# Side chains at the interface of a RuvA minibinder

The target is Holliday junction branch migration complex subunit RuvA from Brevibacterium.

Target sequence: MIRYLEGTVHTVSANSLTVVTSGVGREVFVTPAVAGRVRTGSEVALHTELIVREDALTLYGFDTPSELKLFSTLLGANGVGPKLALAILSVLSPDQVYGAISDNTPKVLTAVPGVGPKVAAKLIVDLQGKVPATSAVPSSGAGPASAEVVQALVGLGWKEATAIKAVEAVAPEMGQASVADMLKAALRELGGSR

Starting binder sequence: SEDERILRMVRRQYLRFLRRIRRQLRRLGAEGAVAEVAAMAGGDDDDAADDADDDDSDLEGLSPQILVNLGLILLATYRQVLRRFAQ

In silico complex, binder last:
């Protein structure tokens, strides 16, 4: 359980940092705004949450306790995994998320790649303290890589329906493919034979 | 090659979305944010003929801060695509 991480930035990627503390480097996934603000050699202090899965330990980090609290709250909603929760905090501040919920304005939430009208409506219901769905599933019918590829395509500016269609066209043949392979195939589908 | 064609398509989509974001930021009078997003394009963004019929309604009502954040996500995703195709 790692709730706070302080150290020297060794490596900066698009949405992760390697933070060295006492000779140990830990990868921490962060928002693009955080990644853009720090450099190799910077001192950083992050509020963190460790996500434990059977085959992985993944750290997520934020500048403020309120961002970390919202991240944890979002994870409590059915169907919201860490990547989607990070995407929400990459676009919206905690105040903007809470405002969208209290004002019932799902359009604000749909600005986030991977959050469509159905997901936005569900988020508002779940976070207002309504009865949560018991079987929310973060994976699509084609597997976890399909959802990540759709999120990436929407993040590049394709409409969600277009991104879903492209992934659905390639996923039956690629059920065990890596995200990278499925992304390439989906991009080929979007570009056709040209 | 096929990969080169796909990367050109991805670059075209990337630049188009940045232009949509900048257009909305200009409508809001957010000149500093326009400059921030323009820098993400790397200075090569004058081929906008295909944008004439863009529908920017999905960006309406979004604050300048949200629009800049969408640009940052777009840039991070684009760089990730470039890295994956280099492998």
């Amino acid at each position: 359980m790692i709730r706070y991480l302080e150290g020297t930035v060794h490596t900066v990627s698009a949405n992760s940092l390697t933070v060295v503390t006492s000779g140990v480097g830990r990868e921490v996934f962060v928002t693009p705004a955080v990644a853009g603000r720090v450099r190799t050699g910077s001192e950083v202090a992050l509020h963190t949450e460790l996500i434990v899965r059977e085959d992985a330990l993944t750290l997520y980090g934020f500048d403020t306790p309120s961002e970390l609290k919202l991240f944890s709250t979002l994870l409590g909603a059915n169907g919201v995994g860490p990547k989607l929760a990070l995407a929400i905090l990459s676009v919206l501040s905690p105040d903007q998320v809470y405002g969208a919920i209290s004002d019932n304005t799902p359009k604000v939430l749909t600005a986030v790649p991977g959050v469509g009208p159905k997901v936005a409506a569900k988020l508002i219901v779940d976070l207002q303290g309504k009865v949560p769905a018991t079987s929310a599933v973060p994976s699509s019918g084609a597997g976890p890589a399909s959802a990540e590829v759709v999120q990436a395509l929407v993040g590049l500016g394709w409409k969600e329906a277009t991104a879903i269609k492209a992934v659905e066209a390639v996923a039956p043949e690629m059920g065990q493919a890596s995200v990278a392979d499925m992304l390439k195939a989906a991009l080929r589908e979007l570009g056709g034979s040209r | 090659s096929e990969d080169e064609r796909i990367l050109r398509m991805v670059r075209r989509q990337y630049l188009r979305f940045l232009r949509r974001i900048r257009r909305q930021l200009r409508r809001l009078g957010a000149e500093g944010a326009v400059a921030e997003v323009a820098a993400m394009a790397g200075g090569d963004d004058d081929d906008a003929a295909d944008d004439a019929d863009d529908d920017d309604s999905d960006l309406e009502g979004l604050s300048p801060q949200i629009l800049v954040n969408l640009g940052l996500i777009l840039l991070a995703t684009y760089r990730q695509v470039l890295r994956r195709f280099a492998q």

All structures and outcomes here are computational predictions, judged at the binding interface, rather than measurements.

## Helices 1 and 4

Arg84, on binder helix 4, rests against target Ala180. Should we expect R84I to leave binding intact, or change it?

Result: A large predicted change for the better. This mutant becomes the baseline, the best design so far, on which later mutants are built and judged. Ile84 still meets target Ala180, while binder Val81 reaches target Leu187 and binder Asp3 forms a salt bridge with target Lys184. A compact hydrophobic residue probably suits the alanine better than a long, charged one.

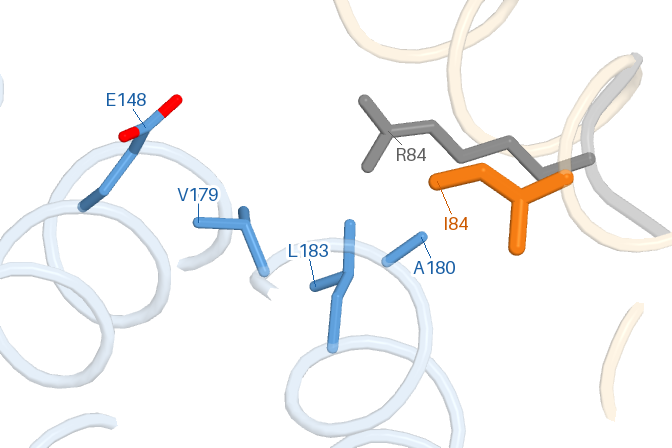
R84I near target Ala180 and Leu183, with the old side chain gray, the new one orange and target residues blue. In every panel, a dashed line is a polar contact in that particular model; the text counts only contacts that most of the models share.

Binder Val10, on helix 1, touches target Leu187, and Ile84 touches target Ala180. Does V10Y+I84Y make the binder stickier?

Result: No, it is predicted to be far less sticky. No reliable bound arrangement emerges, so the new contacts are unknown. Either tyrosine may be too bulky.

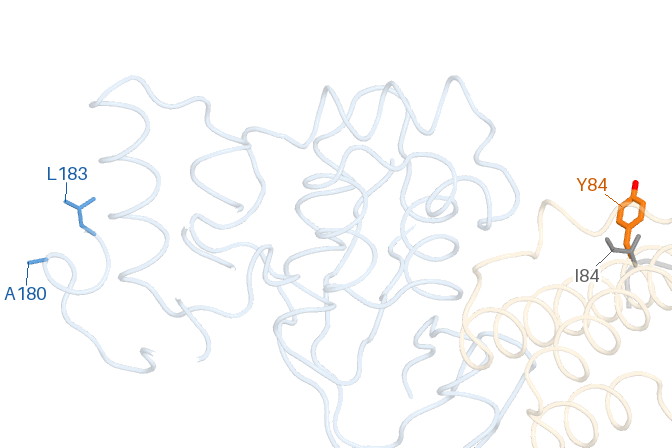
I84Y beside target Ala180 and Leu183.

Binder Leu72 and Ala76 lie against target Ala33 and Pro32, respectively. How would you characterise the effect of L72R+A76N?

Result: Unfavourable: modelled binding suffers. Neither new residue holds a steady contact, and binder Gln65 loses its hydrogen bonds to target Val91 and Gln96. The polar pair may suit this nonpolar patch poorly, though neither mutation can be singled out.

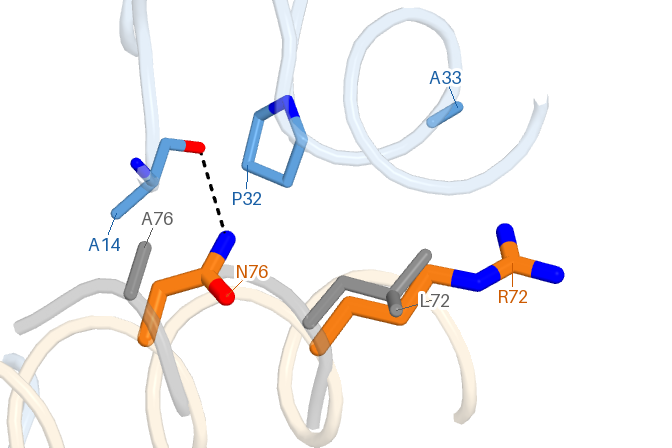
L72R+A76N near target Ala14, Pro32 and Ala33.

Binder Arg5 hydrogen-bonds to the backbone of target Gly191, and Val10 meets target Leu187. Say we introduce R5Q+V10I: gain, loss, or no real change in binding?

Result: A predicted loss. Gln5 lets go of the target. Ile10 keeps target Leu187, but binder Met9 and Phe85 lose it. The missing bond, the disturbed packing or both could be responsible.

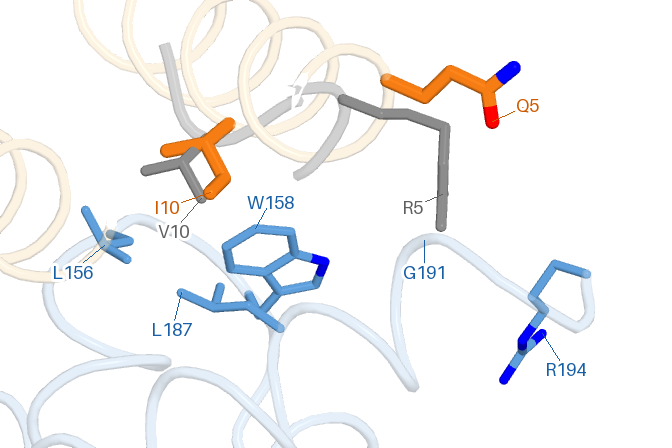
R5Q+V10I near target Trp158, Leu187 and Gly191.

Binder Phe17 covers target Leu156 and Gly157, while Tyr78 grazes that leucine. Would the F17M+Y78K mutant lose grip?

Result: Yes, its predicted grip loosens greatly. Met17 retains only target Gly157, and Lys78 still grazes target Leu156. Reduced cover of this leucine and a new charge nearby are both plausible causes.

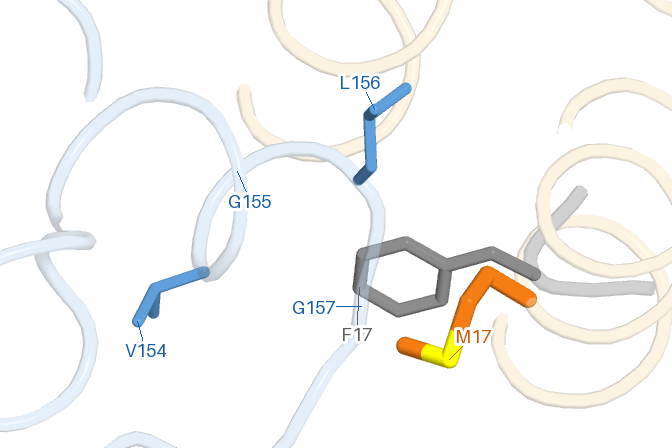
F17M beside target Leu156 and Gly157.

Binder Val10 contacts target Leu187, and Ile73 sits against target Ser90 and Val91. Should V10F+I73W leave binding intact, or change it?

Result: Change it, for the worse, in the prediction. Phe10 shifts to target Leu156 and Trp158, and Trp73 to target Pro32, Pro113 and Gly155. Binder Gln13 and Gln65 lose hydrogen bonds to the target backbone, suggesting that fitting both rings disturbs the surrounding interface.

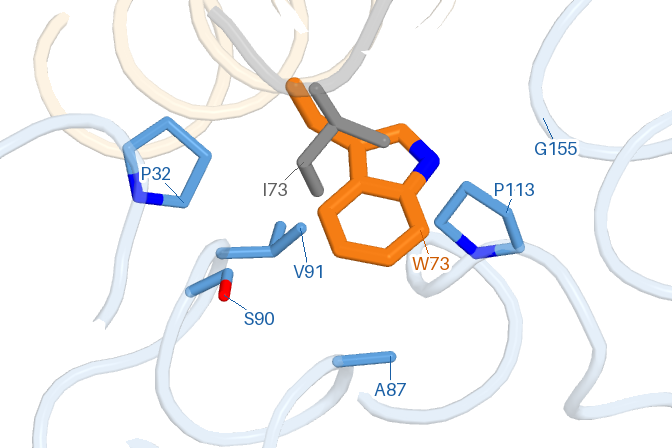
I73W among target Pro32, Ser90, Val91, Pro113 and Gly155.

Binder Ile73 meets target Ser90 and Val91, and its neighbour Leu74 meets target Leu156. Does I73A+L74A make the binder stickier?

Result: Yes, it is predicted to be stickier, and it becomes the baseline. Both alanines only brush the target, but binder Tyr14 now reaches target Leu156. Removing bulk may let the helices settle more comfortably.

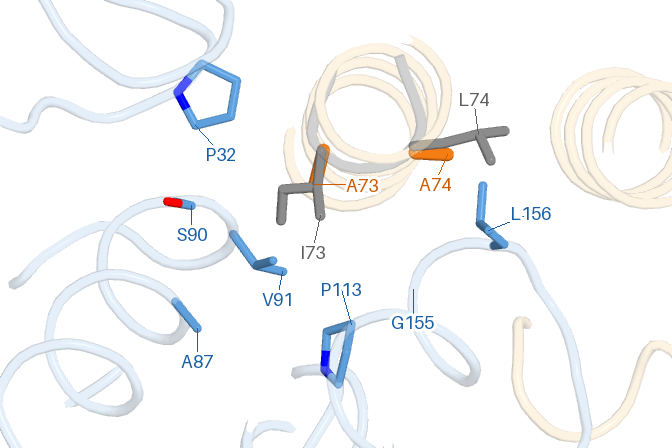
I73A+L74A near target Pro32, Val91, Gly155 and Leu156.

## Around target Leu187 and Gly155

Binder Ile6 leans on target Leu187 and Arg188. How would you characterise the effect of I6T?

Result: Neutral: computed binding is about the same, and the baseline stands. Thr6 keeps both partners, although binder Met9 loses target Leu187. A smaller branched side chain seems sufficient here.

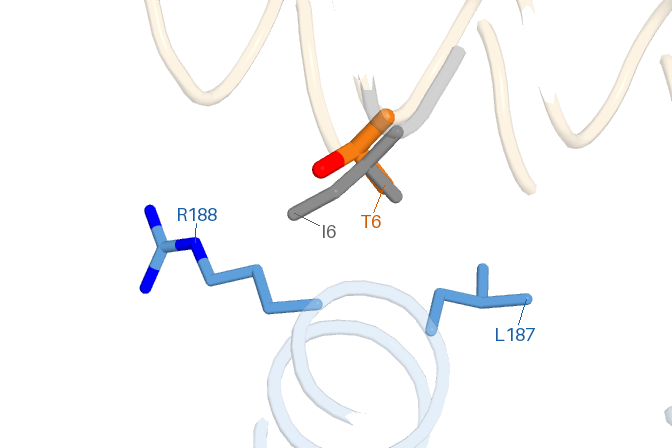
I6T beside target Leu187 and Arg188.

Binder Met9 nestles among target Trp158, Leu187, Leu190 and Gly191. Say we introduce M9Y: gain, loss, or no real change?

Result: No real change is predicted, so Met9 stays. Tyr9 adds a hydrogen bond to target Trp158 but gives up target Leu187, perhaps an even trade.

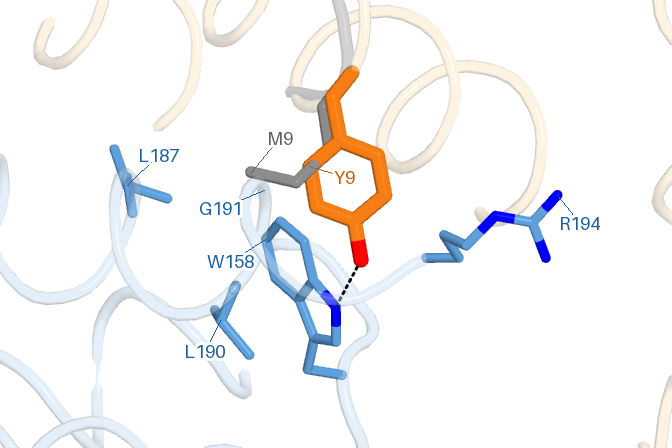
M9Y among target Trp158, Leu187, Leu190 and Gly191.

Binder Ile6 contacts target Leu187 and Arg188, while Ala73 hardly reaches target Pro32. If the I6V+A73Y mutant were made, would it lose grip?

Result: No, its modelled grip tightens greatly, making it the baseline. Val6 keeps the same partners. Tyr73 spreads across target Ala87, Ser90, Pro113 and Gly155 and hydrogen-bonds to target Gln151. A ring with a polar tip plausibly suits this partly polar site, although neither mutation is tested alone.

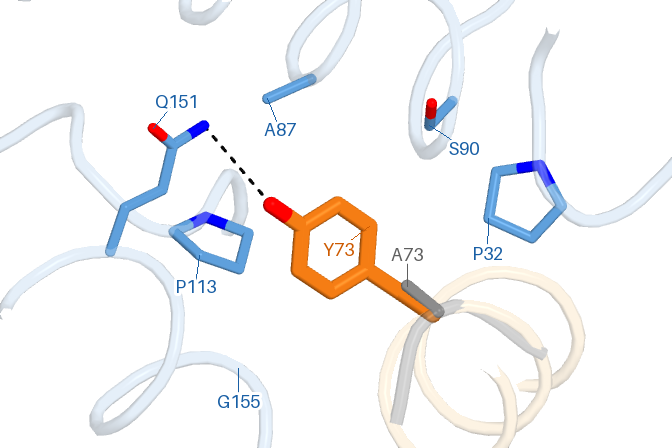
A73Y among target Ala87, Ser90, Pro113, Gln151 and Gly155.

## Around target Trp158 and the interface rim

Binder Gln13 hydrogen-bonds to the backbone of target Gly157 and touches target Trp158, while binder Tyr14 contacts target Leu156. Should we expect Q13W+Y14V to leave binding intact?

Result: No, predicted binding changes for the worse. Trp13 keeps the hydrogen bond and Val14 keeps the leucine contact, but binder Phe17 loses target Leu156 and binder Met9 loses target Leu187. The cost may lie in this neighbouring packing.

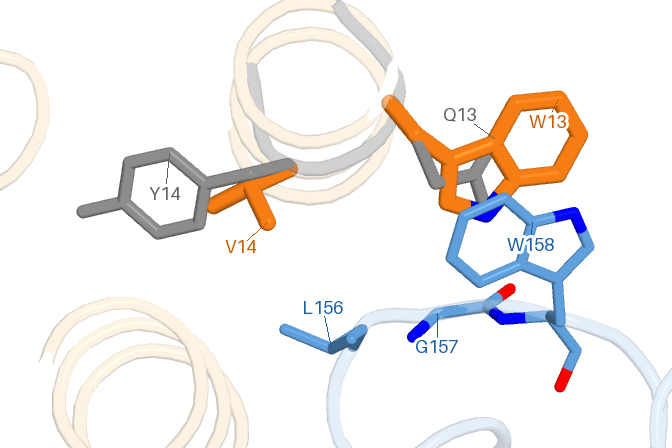
Q13W+Y14V beside target Leu156, Gly157 and Trp158.

Binder Arg79 has no lasting contact with the target. Does R79V make the binder stickier?

Result: No, it is modelled as about equally sticky and is not carried forward. Val79 picks up target Ala14, apparently too small a contact to matter.

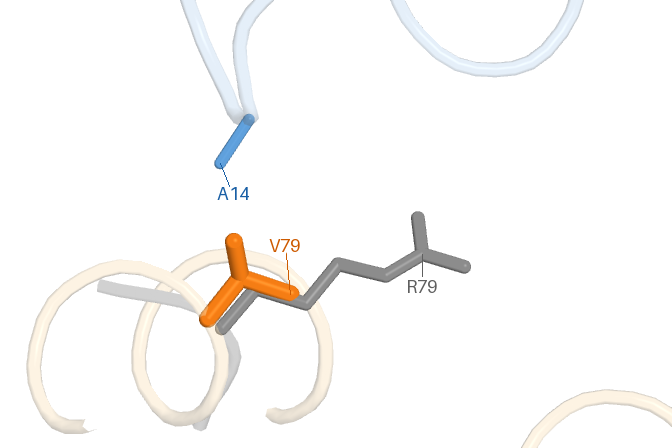
R79V beside target Ala14.

Binder Gln13 bonds to the backbone of target Gly157, and Ser57, in a binder loop, bonds through its own backbone to target Lys107. What is the effect of Q13L+S57A?

Result: Unfavourable: predicted binding suffers. Ala57 keeps its bond, which needs no particular side chain. Leu13 touches target Leu156 and Trp158, but its side chain cannot hydrogen-bond. That loss is a likely cause, though it is not isolated.

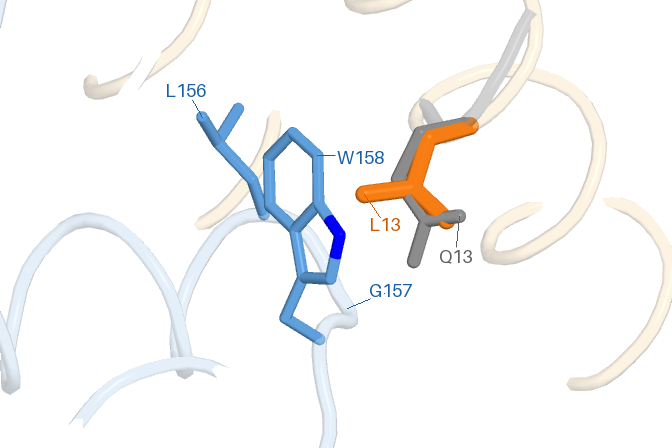
Q13L beside target Leu156, Gly157 and Trp158.

Binder Met9 contacts target Trp158, Leu187, Leu190 and Gly191, while Phe85 lies on target Lys184 and Leu187. Say we introduce M9L+F85E: gain, loss, or no real change?

Result: A computed loss. Leu9 retains only target Trp158 and Leu190, and Glu85 only target Lys184. Both leave target Leu187, which probably outweighs a new salt bridge between binder Asp58 and target Lys159.

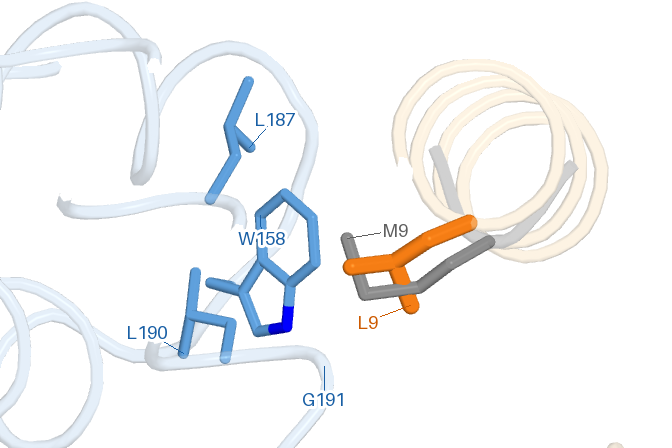
M9L among target Trp158, Leu187, Leu190 and Gly191.

## Along helix 4

Binder Ala74 just brushes target Gly155 and Leu156. Would the A74L mutant lose grip?

Result: Yes, its predicted grip loosens greatly. Leu74 presses on target Leu156, so the contacts alone do not explain the loss. Crowding is a reasonable inference, consistent with the earlier gain from I73A+L74A.

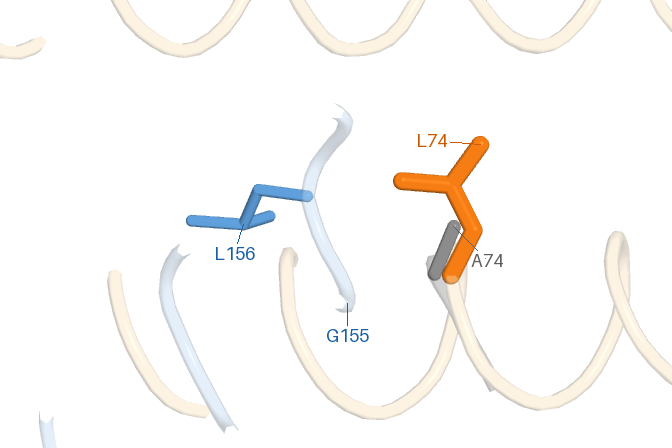
A74L beside target Gly155 and Leu156.

Binder Ala74 skims target Gly155 and Leu156, and Ala76 rests on target Ala14 and Pro32. Should A74L+A76V leave binding intact, or change it?

Result: Change it, much for the worse, in the model. Leu74 again meets target Leu156, and Val76 keeps the alanine's partners. Since A74L alone is so costly, it probably accounts for this loss too.

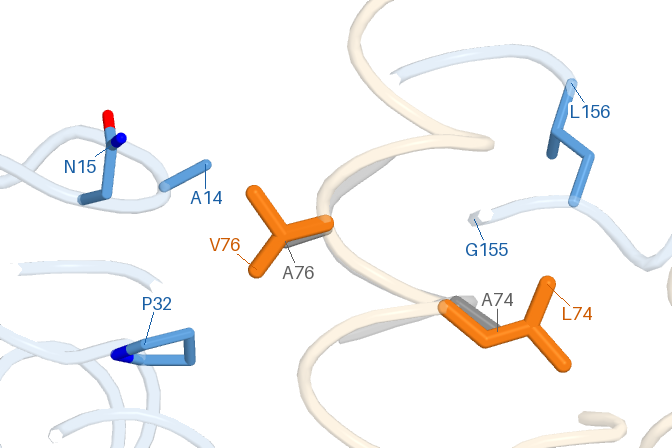
A74L+A76V near target Ala14, Pro32, Gly155 and Leu156.

Binder Gln24 makes no stable target contact, while Leu72 touches target Ala33. Does Q24R+L72R make the binder stickier?

Result: No, predicted binding is about equal, and the baseline stays. Arg24 remains unengaged, and Arg72 keeps target Ala33, perhaps through its hydrocarbon stem. This tolerance casts suspicion on Asn76 in L72R+A76N, although the baseline differs.

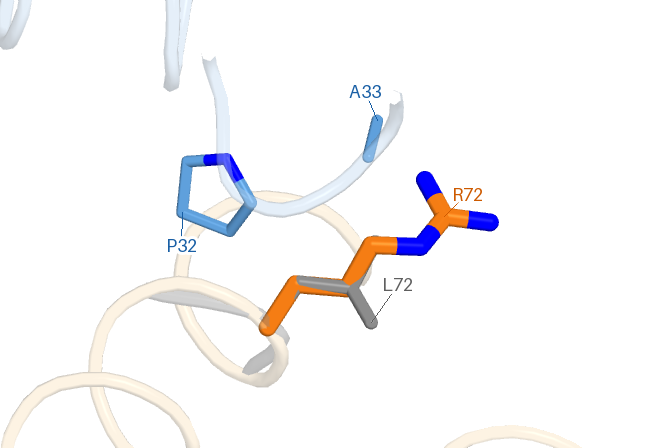
L72R beside target Pro32 and Ala33.

Binder Phe85 lies against target Lys184 and Leu187. How would you characterise the effect of F85G?

Result: Unfavourable: computed binding suffers. Gly85 holds neither contact, suggesting that the ring supplies useful hydrophobic cover. Glycine may also loosen the end of the helix.

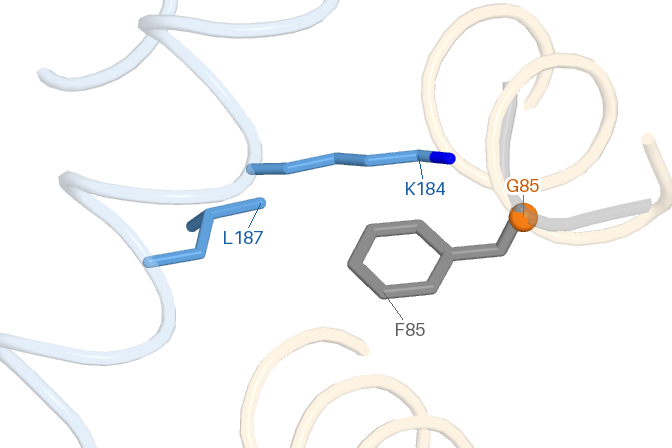
F85G beside target Lys184 and Leu187.

## The whole interface

The best design carries I6V+I73Y+L74A+R84I relative to the start. It is predicted to bind far better, with a confidently modelled interface.

Final binder sequence: SEDERVLRMVRRQYLRFLRRIRRQLRRLGAEGAVAEVAAMAGGDDDDAADDADDDDSDLEGLSPQILVNLGLYALATYRQVLRIFAQ

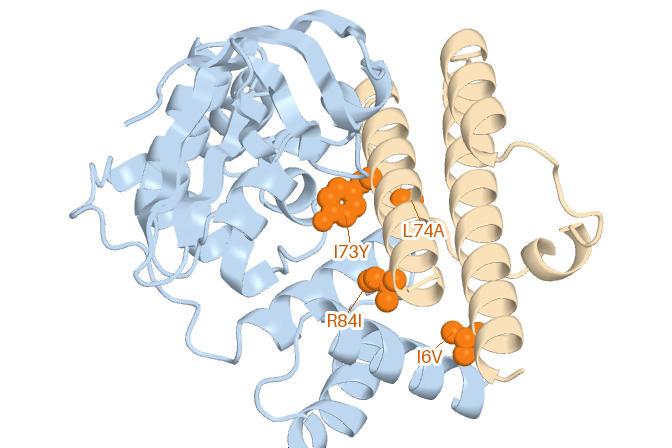
The final complex, with the target pale blue, the binder pale orange and side chains that differ from the start as orange spheres.

The predictions favor hydrophobic cover from target Ala180 to Leu187, supplied by binder Val6, Met9, Val10, Val81, Ile84 and Phe85. Around target Leu156 and Gly157, they favor aromatic residues at binder positions 14 and 17 and a hydrogen-bonding glutamine at 13. On helix 4, the preferred combination is a tyrosine at 73, reaching target Gln151, beside a small alanine at 74. Binder Gln65 and Asn69 add hydrogen bonds, though neither is tested directly.

Binder positions 6, 24, 72 and 79 appear tolerant of the substitutions tried, and position 9 accepts tyrosine. The predictions argue most directly against leucine at 74, arginine at 84 and glycine at 85. Paired mutations also suggest caution about enlarging Val10, replacing Phe17, removing the hydrogen bond at 13 or putting a polar residue at 76.